# A nanobody against an HPt domain, mutation by mutation

Let's begin with the surface our nanobody covers. The target is a fungal HPt domain-containing protein, and the patch is mostly helical. It offers a cluster of hydrophobic side chains, an acidic loop, a run of polar residues along one helix, and a stretch of small ones: glycine, serine and alanine. Every structure and binding effect we discuss is inferred by computation, not observed in an experiment.

Here is the target: MTTFDQLLDMDDEDDHGFSFSIVSNYFEQAEATFKEMDTALNKGDLSELSRLGHFLKGSSAAIGLSKVKKTCERIQNIGNRQDGEERLTEAEALKRIESLLEQVKEEYAEAEAHLKSIYEEAR

And here is the starting nanobody: QVQLVESGGGLVQAGGSLTLSCVASGRTFTIYVMGWFRQAPGKEREFVAAIIWSSGTTNYADSVKGRFTISRDDAKNTVYLQMNSLKPEETAVYYCAAHALDYDDDPSGPKVYWGQGTQVTVSS

A model of the two together, with the target as the first chain:
Amino acid sequence: MTTFDQLLDMDDEDDHGFSFSIVSNYFEQAEATFKEMDTALNKGDLSELSRLGHFLKGSSAAIGLSKVKKTCERIQNIGNRQDGEERLTEAEALKRIESLLEQVKEEYAEAEAHLKSIYEEAR
Amino acid sequence: QVQLVESGGGLVQAGGSLTLSCVASGRTFTIYVMGWFRQAPGKEREFVAAIIWSSGTTNYADSVKGRFTISRDDAKNTVYLQMNSLKPEETAVYYCAAHALDYDDDPSGPKVYWGQGTQVTVSS
């Protein structure tokens, strides 16, 4: 069972209206957060990128989106100039986050499409 | 941790109206979604209505569309359920639920909090 399939088990058996609202709110939050990350990246604001990565990591974990969560965690750590055991300069951290931001937007788009199709089929 | 307290339940005649309230309280928390469920005797709990806090977008169970309205007051951290044209089969305990992040409680991110419920009885 994929992490996406576990989302449907978060709700009651008769109606998924509350879980649909949770997922819909997540879509709103994620898209707003990506815009804030774009802004922070353009300003070179690593501290803000780390905060935003931490936020979206937690939100993604709560609904079982493991790929998005993992990429957000890496953004969070690189925003603190850490990538595994490697200490990064500001310039290198920003370059890596630019690449990871593109990656996480793609992972998010796949997850969004999958989740929307699940709720359309359940109707 | 976030606490939810419902009020406004009671006895009402079929065809009547009732307004439920639910107040969220705590030290530092953010509400993402609030909503209502209900559980009639001998039945499973069922979804009634929800509202996305930031946008005000609402979602209703088909059985209540057009008769029930969910709304919120941001300043009071309060959600309301206006129930019109009530039917006897809507007799149930109504529970408030919130998907929220409690910053004092947050090793694992947002989770769902529940109130203790308020009884609504619709007499024929």
């Amino acid at each position: 069972m994929t992490t996406f399939d576990q989302l449907l088990d978060m709700d009651d058996e008769d109606d998924h209206g509350f879980s649909f609202s949770i997922v819909s709110n997540y879509f709103e939050q994620a898209e707003a957060t990506f815009k804030e990350m774009d802004t922070a990246l353009n300003k070179g604001d690593l501290s803000e990128l780390s905060r935003l990565g931490h936020f979206l990591k937690g939100s993604s974990a709560a609904i079982g989106l493991s790929k998005v969560k993992k990429t957000c965690e890496r953004i969070q750590n690189i925003g603190n100039r850490q990538d595994g055991e490697e200490r990064l300069t500001e310039a290198e951290a920003l370059k890596r986050i630019e690449s990871l931001l593109e990656q996480v937007k793609e992972e998010y788009a796949e997850a969004e499409a999958h989740l929307k199709s699940i709720y359309e089929e359940a109707r | 941790q976030v606490q939810l307290v419902e009020s406004g339940g009671g006895l009402v005649q079929a065809g009547g109206s009732l307004t439920l309230s639910c107040v969220a309280s705590g030290r530092t928390f953010t509400i993402y979604v609030m909503g209502w469920f209900r559980q009639a005797p001998g039945k499973e709990r069922e979804f009634v209505a929800a509202i996305i806090w930031s946008s005000g977008t609402t979602n209703y169970a088909d059985s209540v569309k057009g008769r029930f309205t969910i709304s919120r007051d941001d300043a009071k951290n309060t959600v309301y359920l206006q129930m019109n044209s009530l039917k006897p089969e809507e007799t149930a305990v109504y529970y408030c639920a919130a998907h929220a992040l409690d910053y004092d409680d947050d090793p694992s991110g947002p989770k769902v909090y529940w109130g203790q419920g308020t009884q609504v009885t619709v007499s024929s």

We number residues sequentially along each chain, without an antibody numbering scheme. At the outset, the binder's Val33, Phe37, Phe47, Ala50, Ala97, His99 and Val112 gather around the target's Phe18, while CDR2 reaches along the same helix to the target's Glu28. Each design is made from, and compared with, the best one so far, which we call the parent sequence.

## 1. Asn59→Tyr

We start in CDR2, where the binder's Asn59 hydrogen-bonds to the backbone of the target's Gly17. For the binder in complex with the target, Asn59→Tyr is predicted to reduce affinity.

The tyrosine lies against the target's Phe20 and Ser21, but the hydrogen bond is gone. The new packing probably fails to repay the loss of a well-placed amide. We keep Asn59.

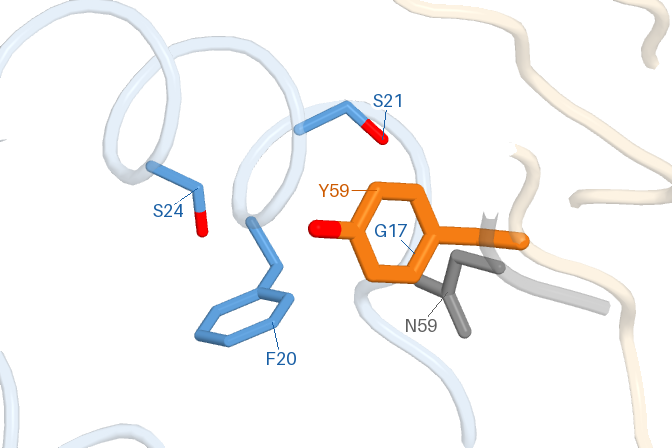
Asn59→Tyr beside the target's Gly17, Phe20 and Ser21, with the old side chain in gray, the new one in orange and target residues in blue. Only one of the repeated predictions is pictured each time, with dashes for its possible hydrogen bonds; the description keeps to bonds found in a majority of the models.

## 2. Tyr32→Leu

In CDR1, the binder's Tyr32 only brushes the target's Asn25, Gln29 and Phe55. Here is the call for Tyr32→Leu: predicted binding is about flat.

Leucine keeps just a light touch on Asn25. In this pose the ring seems to contribute little, so little is lost with it. The parent sequence stays as it is.

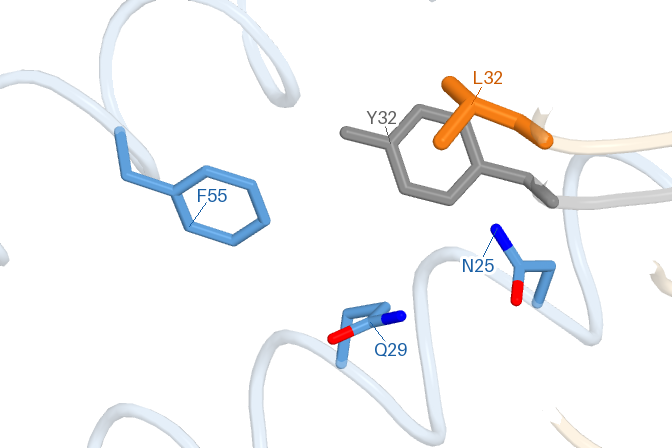
Tyr32→Leu with the target's Asn25, Gln29 and Phe55.

## 3. Ile52→Gln and His99→Tyr

The binder's Ile52, in CDR2, rests on the target's Ser21, Ser24 and Asn25, while His99, in CDR3, sits against the target's Phe18 and Ile22. The model says this pair of mutations weakens the interface.

Gln52 only grazes the two serines, and Tyr99 keeps Ile22 but loses Phe18. The pose shifts, bringing the binder's Tyr32, Leu101 and Pro110 onto the target's Asn25, Phe55 and Ser59, respectively. Those contacts apparently cannot replace the original packing, though we cannot divide the blame between the mutations. Neither goes forward.

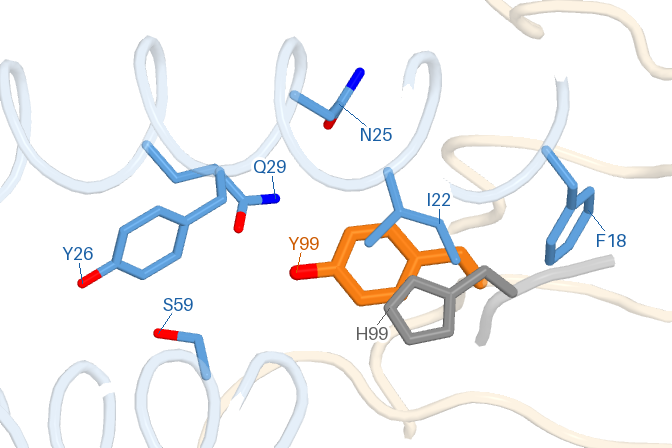
His99→Tyr among target residues including Phe18, Ile22 and Asn25.

## 4. Ala50→Arg and Pro110→Thr

Ala50, in the binder's CDR2, meets the target's Phe18, and Pro110, in CDR3, just reaches the target's Ala62. The prediction lists their joint replacement as strongly unfavorable for binding.

No reliable pose emerges, so we have no new contacts to inspect. A long, charged arginine plausibly fits badly where a methyl group meets an aromatic ring, but the threonine may also contribute. We drop both.

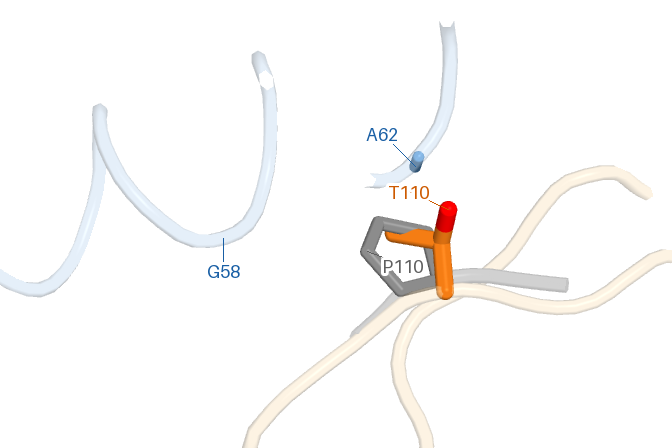
Pro110→Thr, laid onto the parent's pose, near the target's Gly58 and Ala62.

## 5. Gly35→Thr and Thr57→Arg

The binder's Gly35, in CDR1, makes glancing contact with the target's Phe18, as does Thr57, in CDR2, with the target's Glu28. We flag this design as probably far looser than the parent sequence, going by the model.

The binder cannot be placed with confidence. Arginine near glutamate sounds attractive, but any such attraction fails to rescue the pair. Perhaps a branched side chain at position 35 crowds Phe18, although that mutation is not tested alone. Neither is kept.

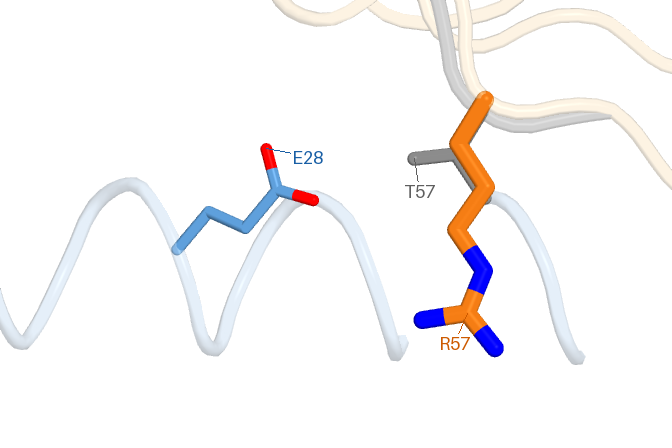
Thr57→Arg, superimposed on the parent's pose, with the target's Glu28.

## 6. Pro110→Tyr

Now the binder's Pro110, with its faint contact to the target's Ala62, changes by itself. In the modelled complex, Pro110→Tyr is roughly affinity-neutral.

Tyrosine settles against the target's Ser59 and Ala62. There appears to be room for a large ring here, yet more contact brings no clear benefit. We stay with proline.

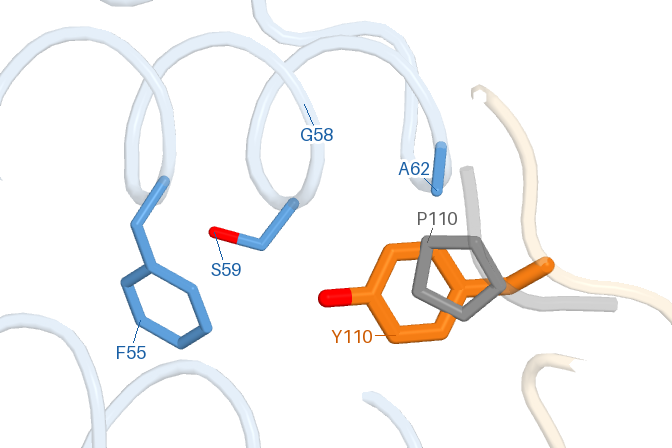
Pro110→Tyr with the target's Phe55, Gly58, Ser59 and Ala62.

## 7. Asn59→Phe and Pro110→Thr

This design replaces the binder's Asn59, which bonds to the target's Gly17 backbone, along with Pro110 at the fringe of the target's Ala62. The call for the pair: predicted binding is sharply down.

The model finds no convincing pose. Phenylalanine's side chain cannot make asparagine's hydrogen bond, which fits what we see with tyrosine there. But both designs containing Thr110 lack a dependable pose, so it remains a suspect too. The parent sequence stands.

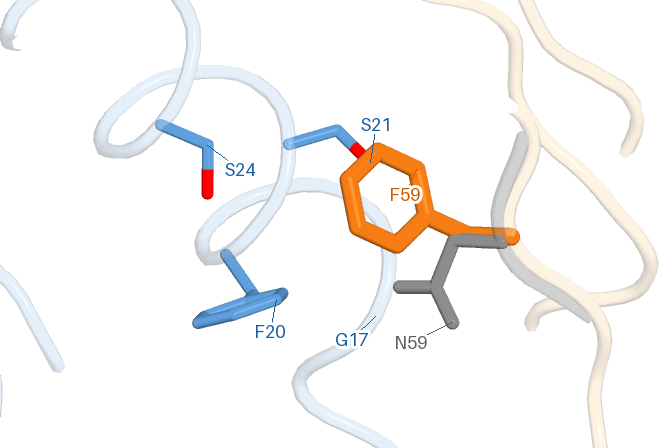
Asn59→Phe, laid onto the parent's pose, beside the target's Gly17, Phe20 and Ser21.

## 8. Val33→Leu

Back in CDR1, the binder's Val33 nestles against the target's Phe18, Ser21 and Ile22. The model says Val33→Leu weakens the interface.

Leucine touches the same residues, so the contacts alone do not explain the result. One possibility is that the site is shaped for compact valine and takes a longer, differently branched side chain awkwardly. Valine stays.

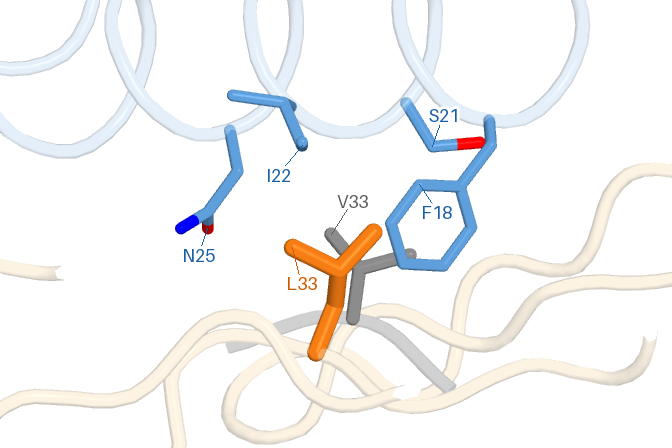
Val33→Leu with the target's Phe18, Ser21, Ile22 and Asn25.

## 9. Ile52→Val and Pro110→Leu

Recall that the binder's Ile52 spans the target's Ser21, Ser24 and Asn25, while Pro110 skims the target's Ala62. The computed effect of these two mutations on binding is unfavorable.

Val52 no longer reaches Ser24, and Leu110 leans on Ala62. Meanwhile, the binder's Asn59 trades its hydrogen bond to the Gly17 backbone for one to the target's Ser21. Trimming position 52 may alter how CDR2 sits, but the leucine could share responsibility. We keep neither.

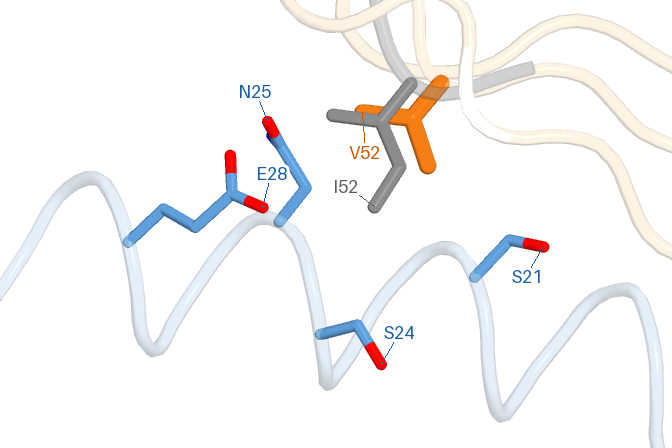
Ile52→Val with the target's Ser21, Ser24, Asn25 and Glu28.

## 10. Val33→Tyr and Pro110→Ile

Here the binder's Val33, seated on the target's Phe18, Ser21 and Ile22, changes together with Pro110, beside the target's Ala62. The prediction flags this design as probably much looser than the parent sequence.

There is no trustworthy structure to read. Since even leucine is disfavored at position 33, tyrosine may well be too bulky, though we cannot separate its effect from that of Ile110. Both are set aside.

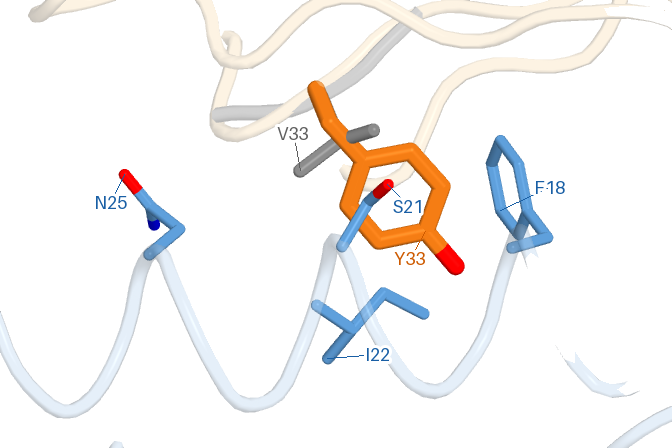
Val33→Tyr, placed on the parent's pose, with the target's Phe18, Ser21 and Ile22.

## 11. Tyr32→Ala and Val112→Ala

The binder's Tyr32 lightly touches the target's Asn25, Gln29 and Phe55, and Val112, in CDR3, helps enclose the target's Phe18. For the complex, this double alanine variant is expected to be affinity-reducing.

Ala32 scarcely reaches Asn25, and Ala112 contacts the target's Met10 instead of Phe18. Because leucine is tolerated at position 32, the lost Phe18 packing seems the likelier cause, but alanine is a deeper cut than leucine. The parent sequence is unchanged.

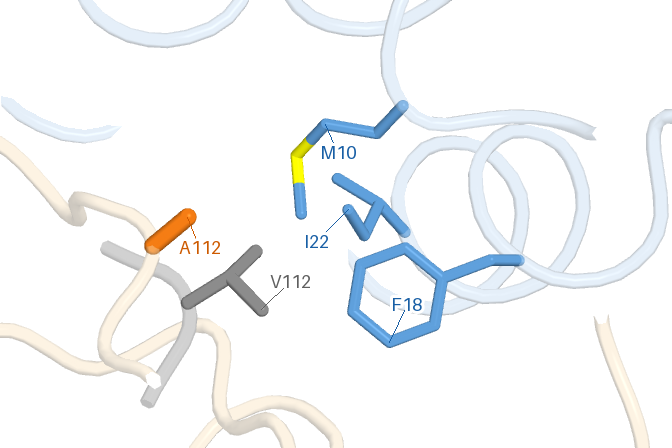
Val112→Ala with the target's Met10, Phe18 and Ile22.

## 12. Pro107→Gly and Lys111→Asn

Pro107 and Lys111 both lie in the binder's CDR3, and neither has a lasting contact with the target. Here is the call for this pair: predicted binding is up.

Gly107 still has no stable partner, but Asn111 rests on the target's Ala62. The binder's His99 now also meets Ala62 and hydrogen-bonds to its backbone, and its Tyr32 settles onto the target's Ser59. A short, neutral amide may let the loop approach these small residues more closely than lysine does, although glycine's flexibility could also matter. Both mutations enter the parent sequence.

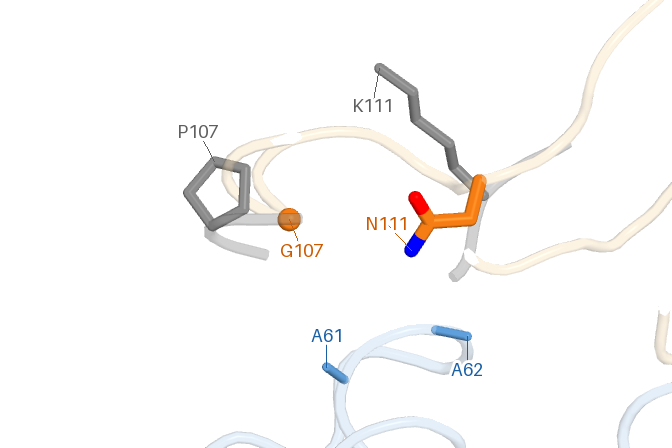
Lys111→Asn and Pro107→Gly near the target's Ala61 and Ala62, with the old binder laid onto the new pose.

## 13. His99→Phe and Asn111→Arg

The binder's His99 now lies against the target's Ile22 and Ala62 and bonds to the Ala62 backbone. Its Asn111 touches that same alanine. The model says replacing both weakens the interface.

Phe99 preserves the packing but cannot form the hydrogen bond, and Arg111 finds no steady partner. The binder's Pro110 gains contact with Ala62, but its Tyr32 and Leu101 leave the target's Ser59 and Gly58, and its Phe47 loses a backbone hydrogen bond to the target's Asp12. The missing histidine bond, the return of a long cation at 111, or both could be responsible. We retain His99 and Asn111.

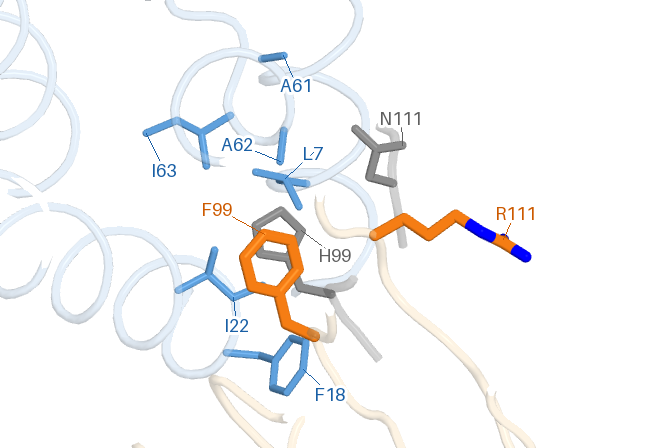
His99→Phe and Asn111→Arg among target residues including Phe18, Ile22 and Ala62.

## 14. Ile52→Arg and Tyr103→Gln

In this parent sequence, the binder's Ile52 contacts the target's Asn25, and Tyr103, in CDR3, grazes the target's His54. The computed effect of the two mutations on binding is favorable.

Arg52 runs along the target's Ser24 and Asn25 and forms a salt bridge with Glu28, while Gln103 makes no persistent contact. The binder's Val33 also gains Asn25, and its Ser54 hydrogen-bonds to the target's Gln29. Arginine offers a hydrocarbon stem for packing and a charged tip for the acid, which makes it the likelier contributor, though it is not tested alone. Both go forward.

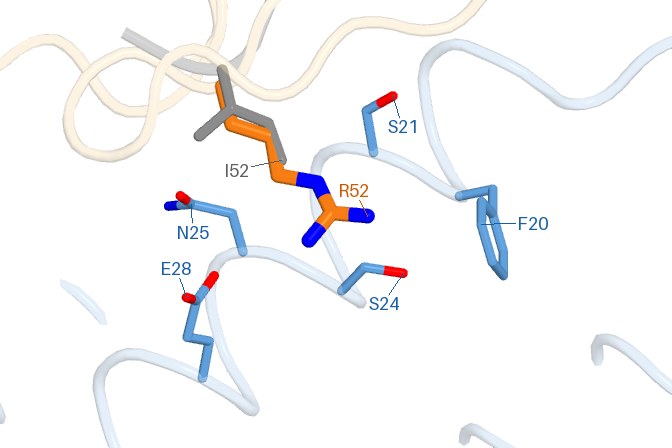
Ile52→Arg with target residues including Ser24, Asn25 and Glu28.

## 15. Gly107→Pro

The binder's Gly107 now brushes the target's Ala61, and this mutation restores the starting residue. The model flags Gly107→Pro as probably tighter than the parent sequence.

Proline itself only skims the target's Thr3 and Ala61. Next door, however, the binder's Ser108 backbone hydrogen-bonds to Thr3, and its framework residues Phe37 and Phe47 meet the target's Asp11 and Asp12. Proline may hold CDR3 in a helpful shape. This also suggests that the gain in design 12 comes from Asn111 rather than glycine. We carry proline forward.

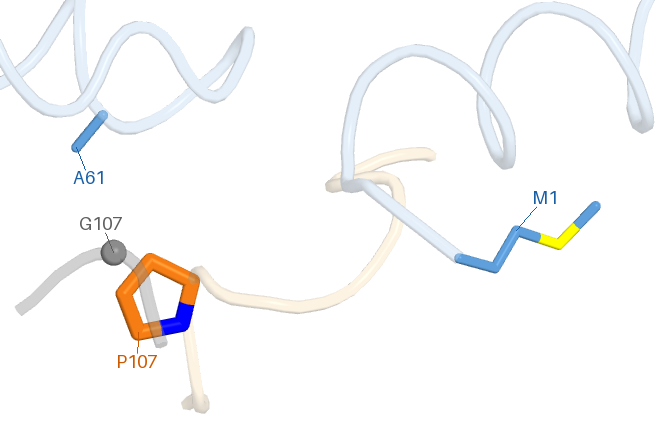
Gly107→Pro with the target's Met1 and Ala61.

## 16. Tyr32→Trp

The binder's Tyr32 now sits against the target's Ser59 and Ala62 and hydrogen-bonds to the Ser59 backbone. In this complex, Tyr32→Trp is predicted to reduce affinity greatly.

Tryptophan spreads across the target's Tyr26, Gln29, Phe55 and Ser59 without that hydrogen bond. The binder's Leu101 and Pro110 gain contacts with the target's Ser59 and Thr3, but its Val33 leaves Asn25, and its His99 loses both packing and hydrogen bond at Ala62. The larger ring probably disturbs an arrangement that is absent in design 2, where leucine is tolerated. We keep tyrosine.

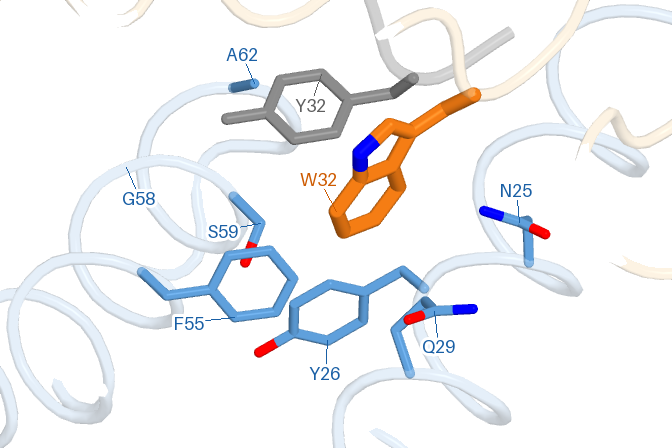
Tyr32→Trp among target residues including Tyr26, Gln29, Phe55 and Ser59.

## What this target asks of a binder

The best overall is design 15, carrying Ile52→Arg, Tyr103→Gln and Lys111→Asn. It is predicted to bind far better than the starting nanobody, and its interface is modelled with confidence.

Here is its sequence: QVQLVESGGGLVQAGGSLTLSCVASGRTFTIYVMGWFRQAPGKEREFVAAIRWSSGTTNYADSVKGRFTISRDDAKNTVYLQMNSLKPEETAVYYCAAHALDQDDDPSGPNVYWGQGTQVTVSS

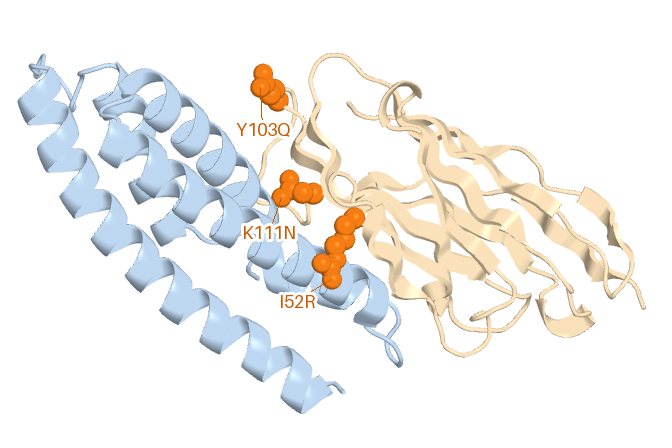
The whole final complex, with the target in pale blue, the binder in pale orange and side chains that differ from the start as orange spheres.

So what do the predictions favor? First, a close-fitting hydrophobic cradle for the target's Phe18, built from the binder's Val33, Phe37, Phe47, Ala97 and Val112, with Pro110 and Trp114 covering the target's nearby Met10. Designs that enlarge binder position 33, 35 or 50, or shrink 112, all fare worse, although only Val33→Leu is tested alone.

Second, they favor side chains that hydrogen-bond to the target's backbone: the binder's Asn59 to Gly17, Tyr32 to Ser59, and His99 and Asn111 to Ala62. They also favor designs with arginine at binder position 52, reaching the target's Glu28, and with proline at 107.

What they discourage, finally, is crowding the target's Phe18, probably placing a long cation at binder position 111, and trading a hydrogen bond to the target's backbone for a larger aromatic ring, even when that ring touches more of the target.